Side-chain requirements of a nanobody against a DUF3768 domain

The site examined on the DUF3768 domain-containing protein from Pseudomonadota posed a problem of mixed chemistry. A helix placed small nonpolar side chains between an acidic and a basic residue, while a neighbouring strand and loop presented hydrophobic groups beside polar backbone. A binder covering such a surface must displace water from the nonpolar parts without stranding charges or hydrogen-bonding groups.

Target sequence: MDTKTIRIRSLNDELRQNLAGGVAVMTPGIAAPGEEAVARIVKTIAVFDDFCNANDPHEEHDFGSFEAEGHTIFFKIDLYKKPNVKDANGEPVVTRGLTIMLANEY

Starting nanobody: QVQLAESGGGLVQPGGSLRLSCSASGGSSSIWKMGWYRQAPGKQRELVASIGMLLPSGTNYADSVKGRFTISRDNVEKRVYLEMNNLKPEDTAVYYCNAETFGGSYWGQGTQVTVSS

Predicted starting complex, target first:
Amino acid sequence: MDTKTIRIRSLNDELRQNLAGGVAVMTPGIAAPGEEAVARIVKTIAVFDDFCNANDPHEEHDFGSFEAEGHTIFFKIDLYKKPNVKDANGEPVVTRGLTIMLANEY
Amino acid sequence: QVQLAESGGGLVQPGGSLRLSCSASGGSSSIWKMGWYRQAPGKQRELVASIGMLLPSGTNYADSVKGRFTISRDNVEKRVYLEMNNLKPEDTAVYYCNAETFGGSYWGQGTQVTVSS
């Protein structure tokens, strides 16, 4: 695994495990059962380790699926450009986003 | 291990405003909710306001502060703010920052808010 992949995985893992280094977003289906269910789902995502070649071929830890709260749940990490924000080099600022959703909200 | 640092407390006259800030630092704990509690002498610690760390962020307020206090968060850093307006003597208390994690609750050392004429 090269240095770039190690760095990407580390940033994805930090966001997934600690909700840090990016933003976390949930769909209505994730939010609807209430705060305690959301907390359990977030905990399950934080400890998720079922990455394999079939579901994580690039070894970046940017997608996962599991059963919780009576549903099949997906999480996905993507990079998003912040509108109207530029870095020191004039390039768009990018933020890492974790999206948590029900499989039927795909 | 989560460490919480509060700031912004002080002495203010009735009707005044204060803004509390709390930042979370340290370990690999997953913080899913942050908030503010307060404790006046001889009273139990009570929730003032809380906010979820996922978007859209749900908020909760104690009835006694609704319309006067606003909780908000930084979208990237683990930092929350409590904007306190139209302060009343009954708001006098030590205000504690709280973070909820998988391993339990973490608390700041507290900041004194005193509302007195």
């Amino acid at each position: 695994m090269d240095t770039k992949t190690i760095r990407i995985r580390s940033l994805n893992d930090e966001l997934r495990q600690n909700l840090a280094g990016g933003v976390a977003v949930m769909t209505p289906g994730i939010a609807a059962p209430g705060e305690e269910a959301v907390a359990r789902i977030v905990k399950t995502i934080a400890v998720f380790d079922d990455f394999c070649n079939a579901n994580d071929p690039h070894e970046e830890h940017d997608f996962g699926s599991f059963e919780a709260e009576g549903h099949t749940i997906f999480f996905k990490i993507d990079l998003y450009k912040k509108p109207n924000v530029k870095d020191a080099n004039g390039e768009p600022v990018v933020t890492r986003g974790l999206t948590i959703m029900l499989a039927n909200e795909y | 291990q989560v460490q919480l640092a509060e700031s912004g407390g002080g002495l203010v006259q009735p009707g005044g405003s204060l803004r509390l800030s709390c930042s979370a630092s340290g370990g690999s704990s997953s913080i899913w909710k942050m908030g503010w509690y307060r404790q006046a002498p001889g009273k139990q610690r009570e929730l003032v306001a809380s906010i979820g760390m996922l978007l859209p962020s749900g908020t909760n307020y104690a009835d006694s502060v609704k319309g006067r206090f606003t909780i908000s968060r930084d979208n990237v850093e683990k930092r929350v703010y409590l904007e306190m307006n139209n302060l009343k003597p009954e708001d006098t208390a030590v205000y504690y920052c709280n973070a909820e994690t998988f391993g339990g609750s973490y608390w700041g050392q507290g900041t004194q808010v005193t509302v007195s004429s």

Residues are numbered sequentially along each chain, not by an antibody convention. Every structure, and every gain, loss or absence of effect, was estimated by computation rather than measured.

In the starting model, Ser29 and Ser30 of the nanobody's CDR1 were hydrogen-bonded to target Asn18 and Gln17, respectively. Binder Trp32 and Lys33, with Phe102 of CDR3, met the helix that carries target Glu35, Ala39, Val42 and Lys43. Leu54 and Leu55 of CDR2 lay along the target strand at Ala24 to Met26, and framework Lys78 bonded to the backbone of target Asn18 and Leu19. Each design introduced a swap into the parent sequence, meaning the best sequence obtained up to that point.

(1) The CDR1 swap Trp32Leu was computed to be favorable and was carried forward. The indole had rested against target Glu35 and Ala39, whereas leucine lay against Ala39 and Val42. Elsewhere, binder Ser30 gained packing with target Leu19, while binder Lys33 and Phe102 lost packing with target Glu35 and Ala46, respectively. Exchanging a charged neighbour for an aliphatic one plausibly gave position 32 a better hydrophobic fit.

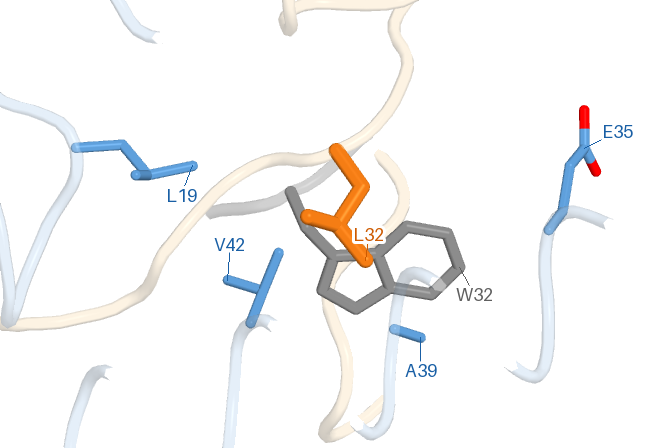
Trp32Leu, with the old side chain in gray, the new one in orange, and target Leu19, Glu35, Ala39 and Val42 in blue. These views use one predicted model apiece and draw its polar contacts as dashes; the text goes by what most predictions agree on, which may be fewer bonds.

(2) With Ser28Gly, also in CDR1, predicted affinity increased, and this design became the parent sequence. Both serine and glycine only grazed target Asn18, so the contacts did not explain the gain. Glycine may have allowed a loop conformation less accessible to serine.

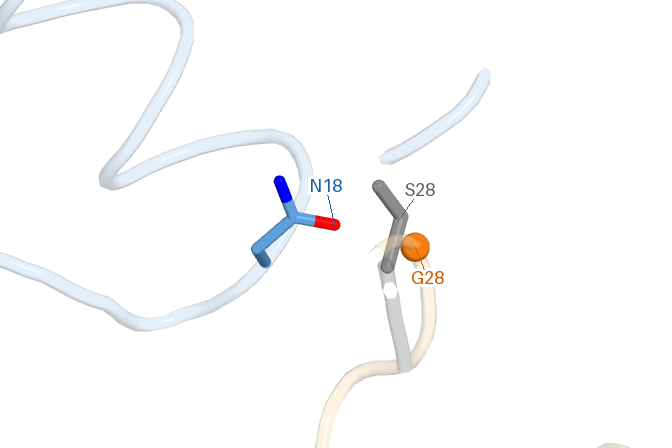
Ser28Gly beside target Asn18.

(3) The design carrying Phe102Trp in CDR3 was predicted to bind more tightly and replaced the parent sequence. Phenylalanine had covered target Val42 and Lys43, and tryptophan kept these contacts while extending to Ala39. Fuller coverage of the nonpolar face of the helix was a likely source of the improvement.

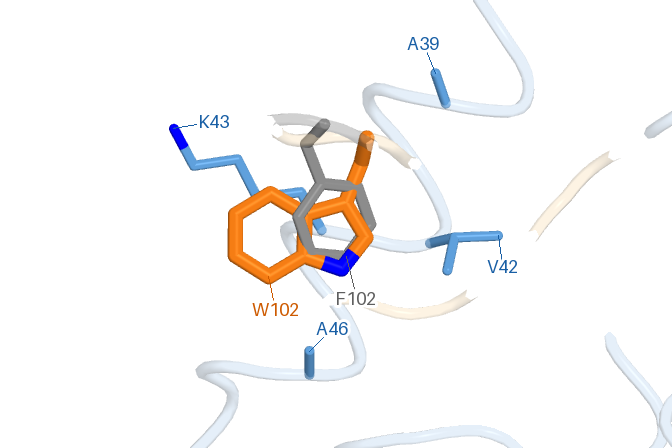
Phe102Trp with target Ala39, Val42, Lys43 and Ala46.

(4) Leu55Glu, in CDR2, left predicted affinity essentially unchanged, and the parent sequence was retained. Like leucine, glutamate formed backbone-to-backbone hydrogen bonds with target Ala24 and Met26 and leaned on Val25. Such strand pairing uses only main-chain atoms, which probably explains why a charge could replace a hydrocarbon side chain here.

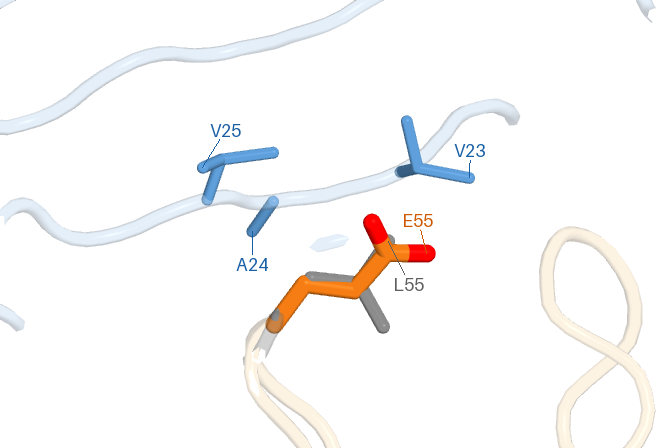
Leu55Glu alongside target Val23, Ala24 and Val25.

(5) The adjacent swap, Pro56Gln, gave a far poorer predicted binder and was discarded. Proline had made only marginal contact with target Met26, yet the glutamine design could not be placed on the target with confidence. Because the proline ring restricts the backbone, it may have held CDR2 in a shape suited to strand pairing, although no reliable model was available to support this.

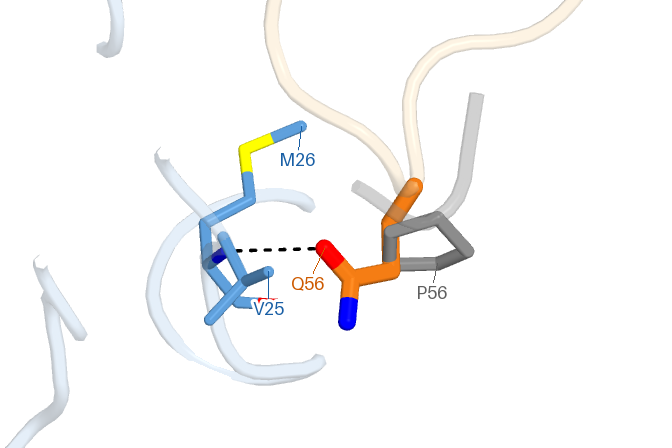
Pro56Gln near target Val25 and Met26.

(6) Trp102Leu was superior by the score and entered the parent sequence. Leucine contacted target Ala39, Val42 and Lys43, just as tryptophan had, while a backbone hydrogen bond from binder Gly28 to target Asn18 was lost. These contacts alone did not account for the gain. A branched aliphatic group may simply have covered the same patch with an easier fit than a broad, rigid ring.

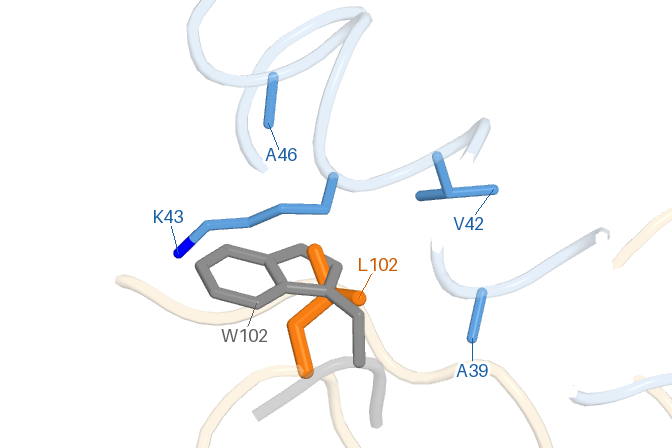
Trp102Leu against target Ala39, Val42, Lys43 and Ala46.

(7) Predicted affinity decreased sharply with Leu102Asp, so leucine stayed. Aspartate remained against target Lys43 but gave up Ala39 and Val42, and binder framework residue Val76 parted from target Gly22. Neither the nearby positive charge nor the return of the bond between binder Gly28 and target Asn18 compensated. The likely cost was the loss of hydrophobic burial, together with the difficulty of stripping water from a carboxylate.

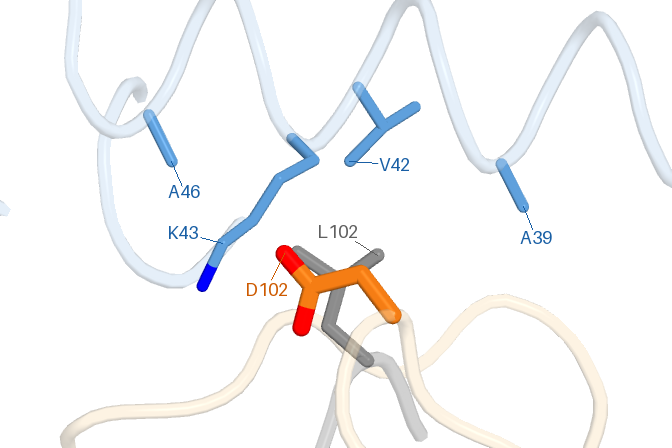
Leu102Asp with target Ala39, Val42, Lys43 and Ala46.

(8) Leu102Gly was computed to be strongly unfavorable and was not kept. Where leucine had spanned target Ala39, Val42 and Lys43, glycine made no persistent contact, and binder Val76 again left target Gly22. Since this swap introduced no charge, it suggested that removing the nonpolar side chain was damaging in itself, perhaps aggravated by a more flexible CDR3.

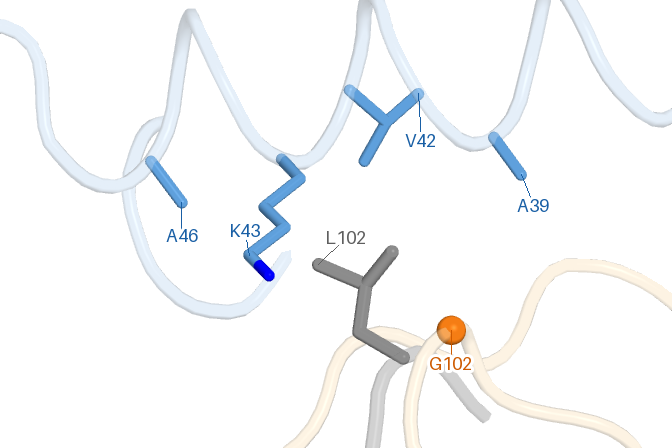
Leu102Gly opposite target Ala39, Val42, Lys43 and Ala46.

(9) The CDR2 design Leu54Tyr was predicted to bind much more weakly and was set aside. Leucine had nestled among target Leu19, Ala24 and Met26, a hydrophobic cluster where the loop meets the strand. The tyrosine design yielded no dependable binding arrangement, so its contacts could not be assessed. A rigid ring ending in a hydroxyl was possibly too long or too polar for that space.

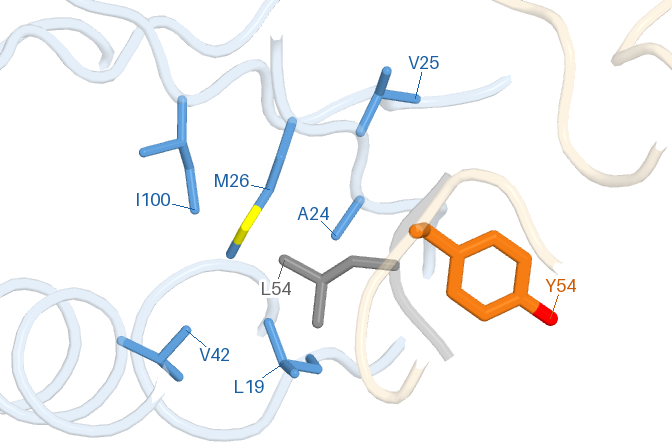
Leu54Tyr with target Leu19, Ala24, Val25, Met26, Val42 and Ile100.

(10) Ser30Gly, in CDR1, was inferior by the score, and serine was retained. Serine had hydrogen-bonded to the backbone of target Gln17 while sitting against Asn18 and Leu19. Glycine lacked that bond and merely brushed Asn18 and Leu19, and binder Leu54 also lost contact with target Ala24. The small hydroxyl side chain thus appeared to supply both a polar anchor and close packing.

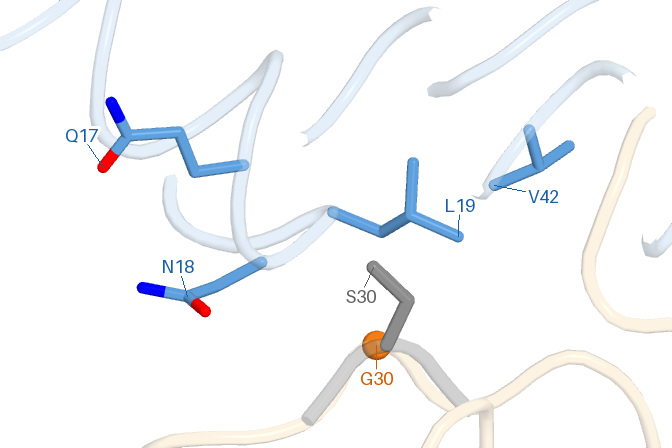
Ser30Gly with target Gln17, Asn18, Leu19 and Val42.

(11) Gly28Leu was computed to be neutral, leaving the parent sequence as it was. Leucine, like glycine, made only glancing contact with target Asn18, so its added hydrophobic surface apparently found no partner. Its acceptance also showed that glycine's flexibility was not required, which weakened the conformational explanation offered for Ser28Gly.

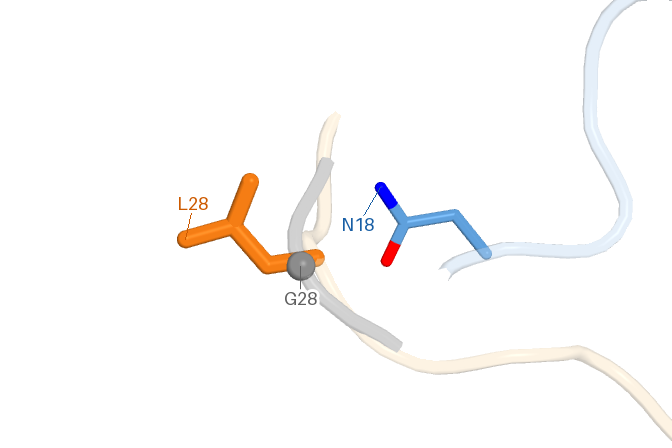
Gly28Leu near target Asn18.

(12) The Ser30Gln design was a much poorer predicted binder and was rejected. Glutamine preserved the hydrogen bond to the backbone of target Gln17, but its packing shifted from Asn18 and Leu19 to Gln17 and Asn18, and binder Val76 separated from target Gly22. The hydrogen bond was therefore not sufficient. Making it with a longer side chain may have displaced the nanobody from its close seating.

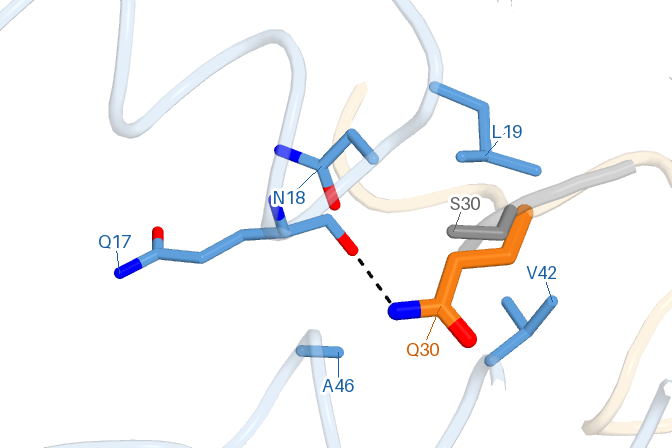
Ser30Gln among target Gln17, Asn18, Leu19, Val42 and Ala46.

(13) With Leu55Ile, the nanobody was predicted to bind about as tightly as before, and the swap was not adopted. Isoleucine reproduced leucine's main-chain bonds to target Ala24 and Met26 and its contact with Val25. Although β-branched residues generally suit strands, that preference brought no evident benefit to a pairing that was already formed.

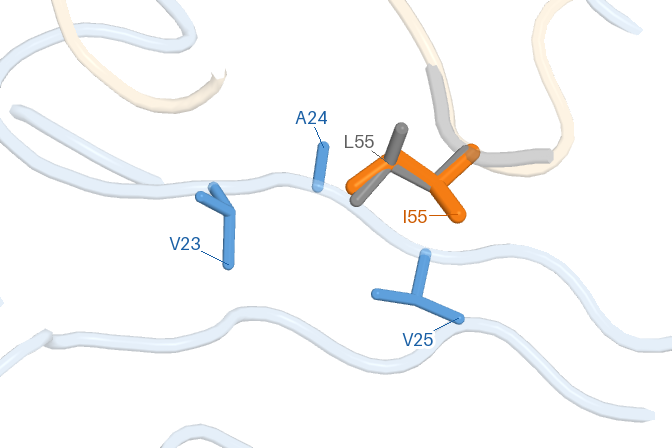
Leu55Ile alongside target Val23, Ala24 and Val25.

(14) Ser30Tyr caused a large decrease in predicted affinity and was dropped. Tyrosine spread across target Gln17, Asn18, Leu19, Val42 and Ala46, a wider surface than serine had reached. However, the hydrogen bond to the Gln17 backbone disappeared, as did the contact of binder Val76 with target Gly22. The broader footprint probably reflected crowding in a space suited to a small residue.

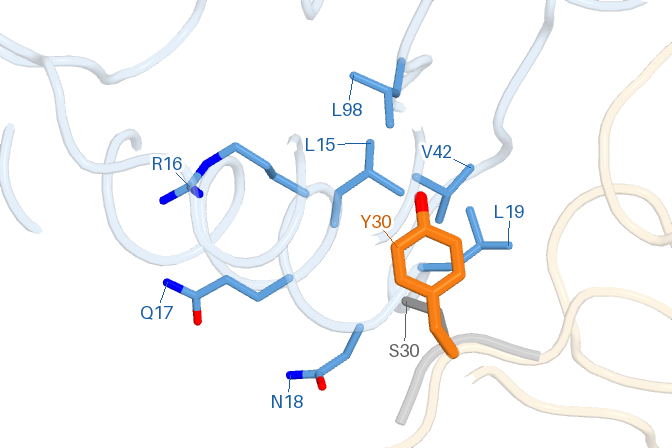
Ser30Tyr amid target residues including Gln17, Asn18, Leu19 and Val42.

(15) Leu55Glu, repeated in a parent sequence that now carried Leu102, was again about equal by the score and was not retained. The backbone pairing with target Ala24 and Met26 and the packing against Val25 all persisted. Tolerance of glutamate at this position thus held with either tryptophan or leucine at binder position 102.

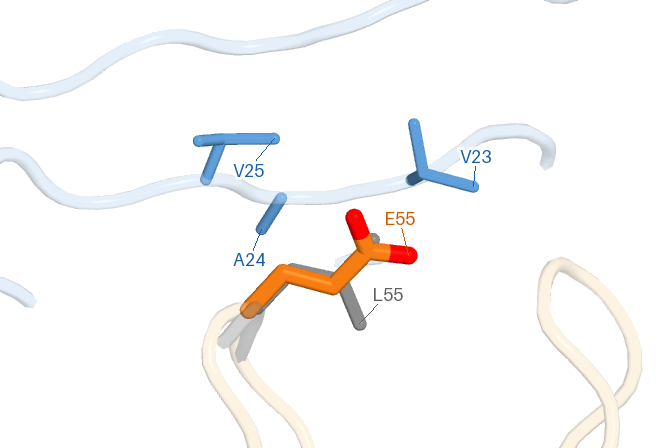
Leu55Glu next to target Val23, Ala24 and Val25.

(16) The CDR1 swap Ser29Asn had no appreciable effect on predicted affinity, and the parent sequence stood. Although the Ser29 backbone had bonded to target Asn18 in the starting model, by this stage the residue only skimmed it, as did asparagine. Exchanging small polar groups at the edge of the interface evidently mattered little.

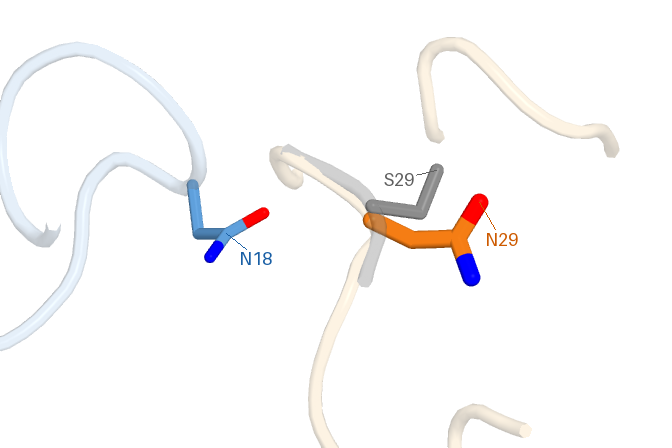
Ser29Asn beside target Asn18.

(17) Lys33Ser, in CDR1, was computed to be highly unfavorable, and lysine was kept. Lysine had formed a salt bridge with target Glu35, whereas the serine design produced no trustworthy model of the complex. Serine has neither the reach nor the charge to replace that interaction, which suggested that the ion pair helped to position the nanobody on the helix.

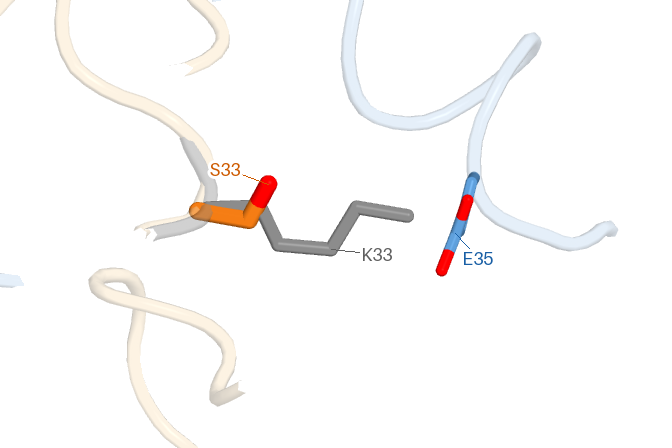
Lys33Ser, with the variant laid onto the pose of the parent sequence, near target Glu35.

(18) The Ser30Met design was predicted to bind far more weakly and was not taken forward. Methionine lay against target Gln17, Asn18, Leu19 and Val42 but could not donate serine's hydrogen bond. Packing was also lost between binder Leu54 and target Ala24, binder Val76 and target Gly22, and binder Leu102 and target Val42. As with glutamine and tyrosine, extra bulk here seemed to disturb the interface beyond its immediate surroundings.

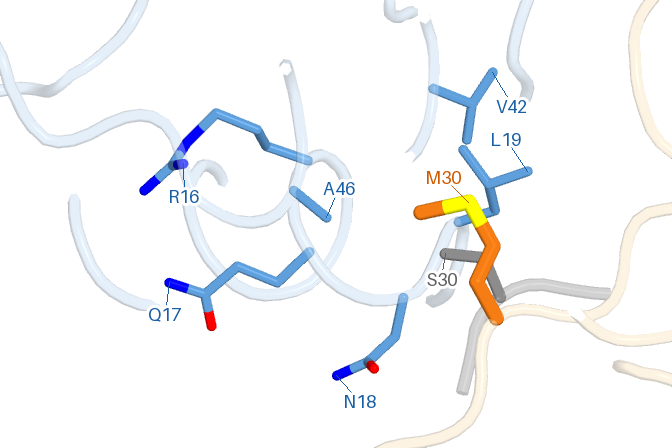
Ser30Met with target Arg16, Gln17, Asn18, Leu19, Val42 and Ala46.

(19) Gly28His gave neither a better nor a poorer predicted binder, so glycine remained. Histidine, like glycine, scarcely reached target Asn18. The similar outcomes of glycine, leucine and histidine were consistent with a peripheral position, and left the disadvantage of the original serine unexplained.

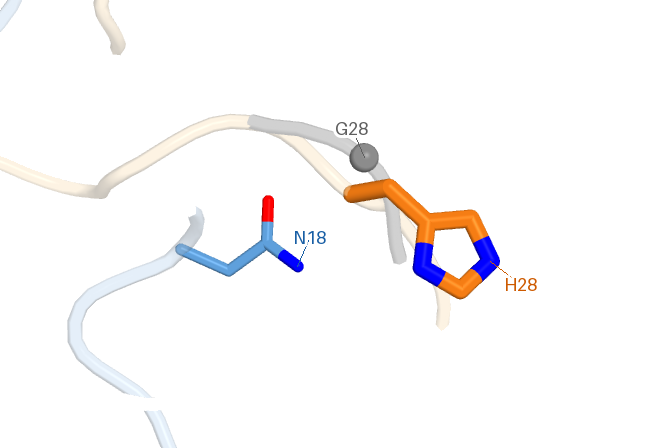
Gly28His near target Asn18.

The best design overall was Ser28Gly/Trp32Leu/Phe102Leu, obtained as design 6. It was predicted to bind much more tightly than the starting nanobody, and its interface was modelled with confidence.

Final sequence: QVQLAESGGGLVQPGGSLRLSCSASGGGSSILKMGWYRQAPGKQRELVASIGMLLPSGTNYADSVKGRFTISRDNVEKRVYLEMNNLKPEDTAVYYCNAETLGGSYWGQGTQVTVSS

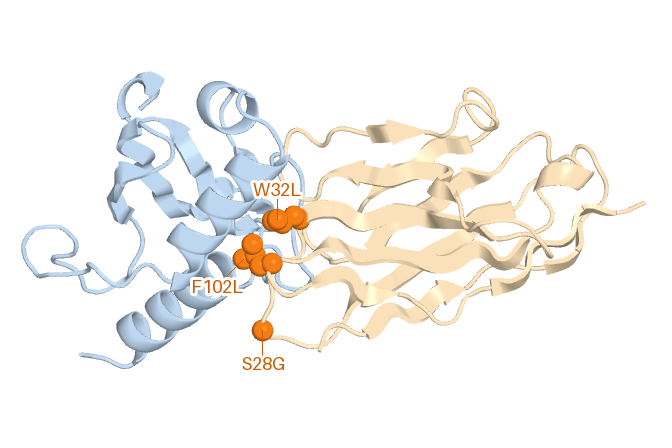
The whole final complex, with the target in pale blue, the nanobody in pale orange, and the Ser28Gly/Trp32Leu/Phe102Leu positions as orange spheres.

On the target helix, the predictions favored medium-sized aliphatic side chains flanked by a complementary charge. Binder Leu32 and Leu102 shared the patch at target Ala39 and Val42, and binder Lys33 paired with target Glu35. The aromatic residues examined at positions 32 and 102 served less well, while aspartate or glycine at 102, or serine at 33, carried a large predicted penalty.

Along the target strand and loop, the predictions favored close steric fit and satisfied backbone groups. Binder position 30 was best filled by serine, small and able to bond to the backbone of target Gln17. Removing its side chain was costly, and enlarging it was far more so. Binder Leu54 suited the cluster of target Leu19, Ala24 and Met26, where tyrosine was not tolerated, and binder Pro56 was strongly preferred to glutamine despite its slight contact. Binder Val76 lost its hold on target Gly22 in several of the poorest designs, although its own contribution was never isolated.

Binder position 55, which paired through its backbone, accepted leucine, isoleucine or glutamate, and positions 28 and 29 also allowed variation, apart from serine at 28. The binder that the predictions favored therefore kept leucines at 32, 54 and 102, serine at 30, lysine at 33 and proline at 56, and avoided added bulk at 30 and 54 or the loss of nonpolar cover at 102.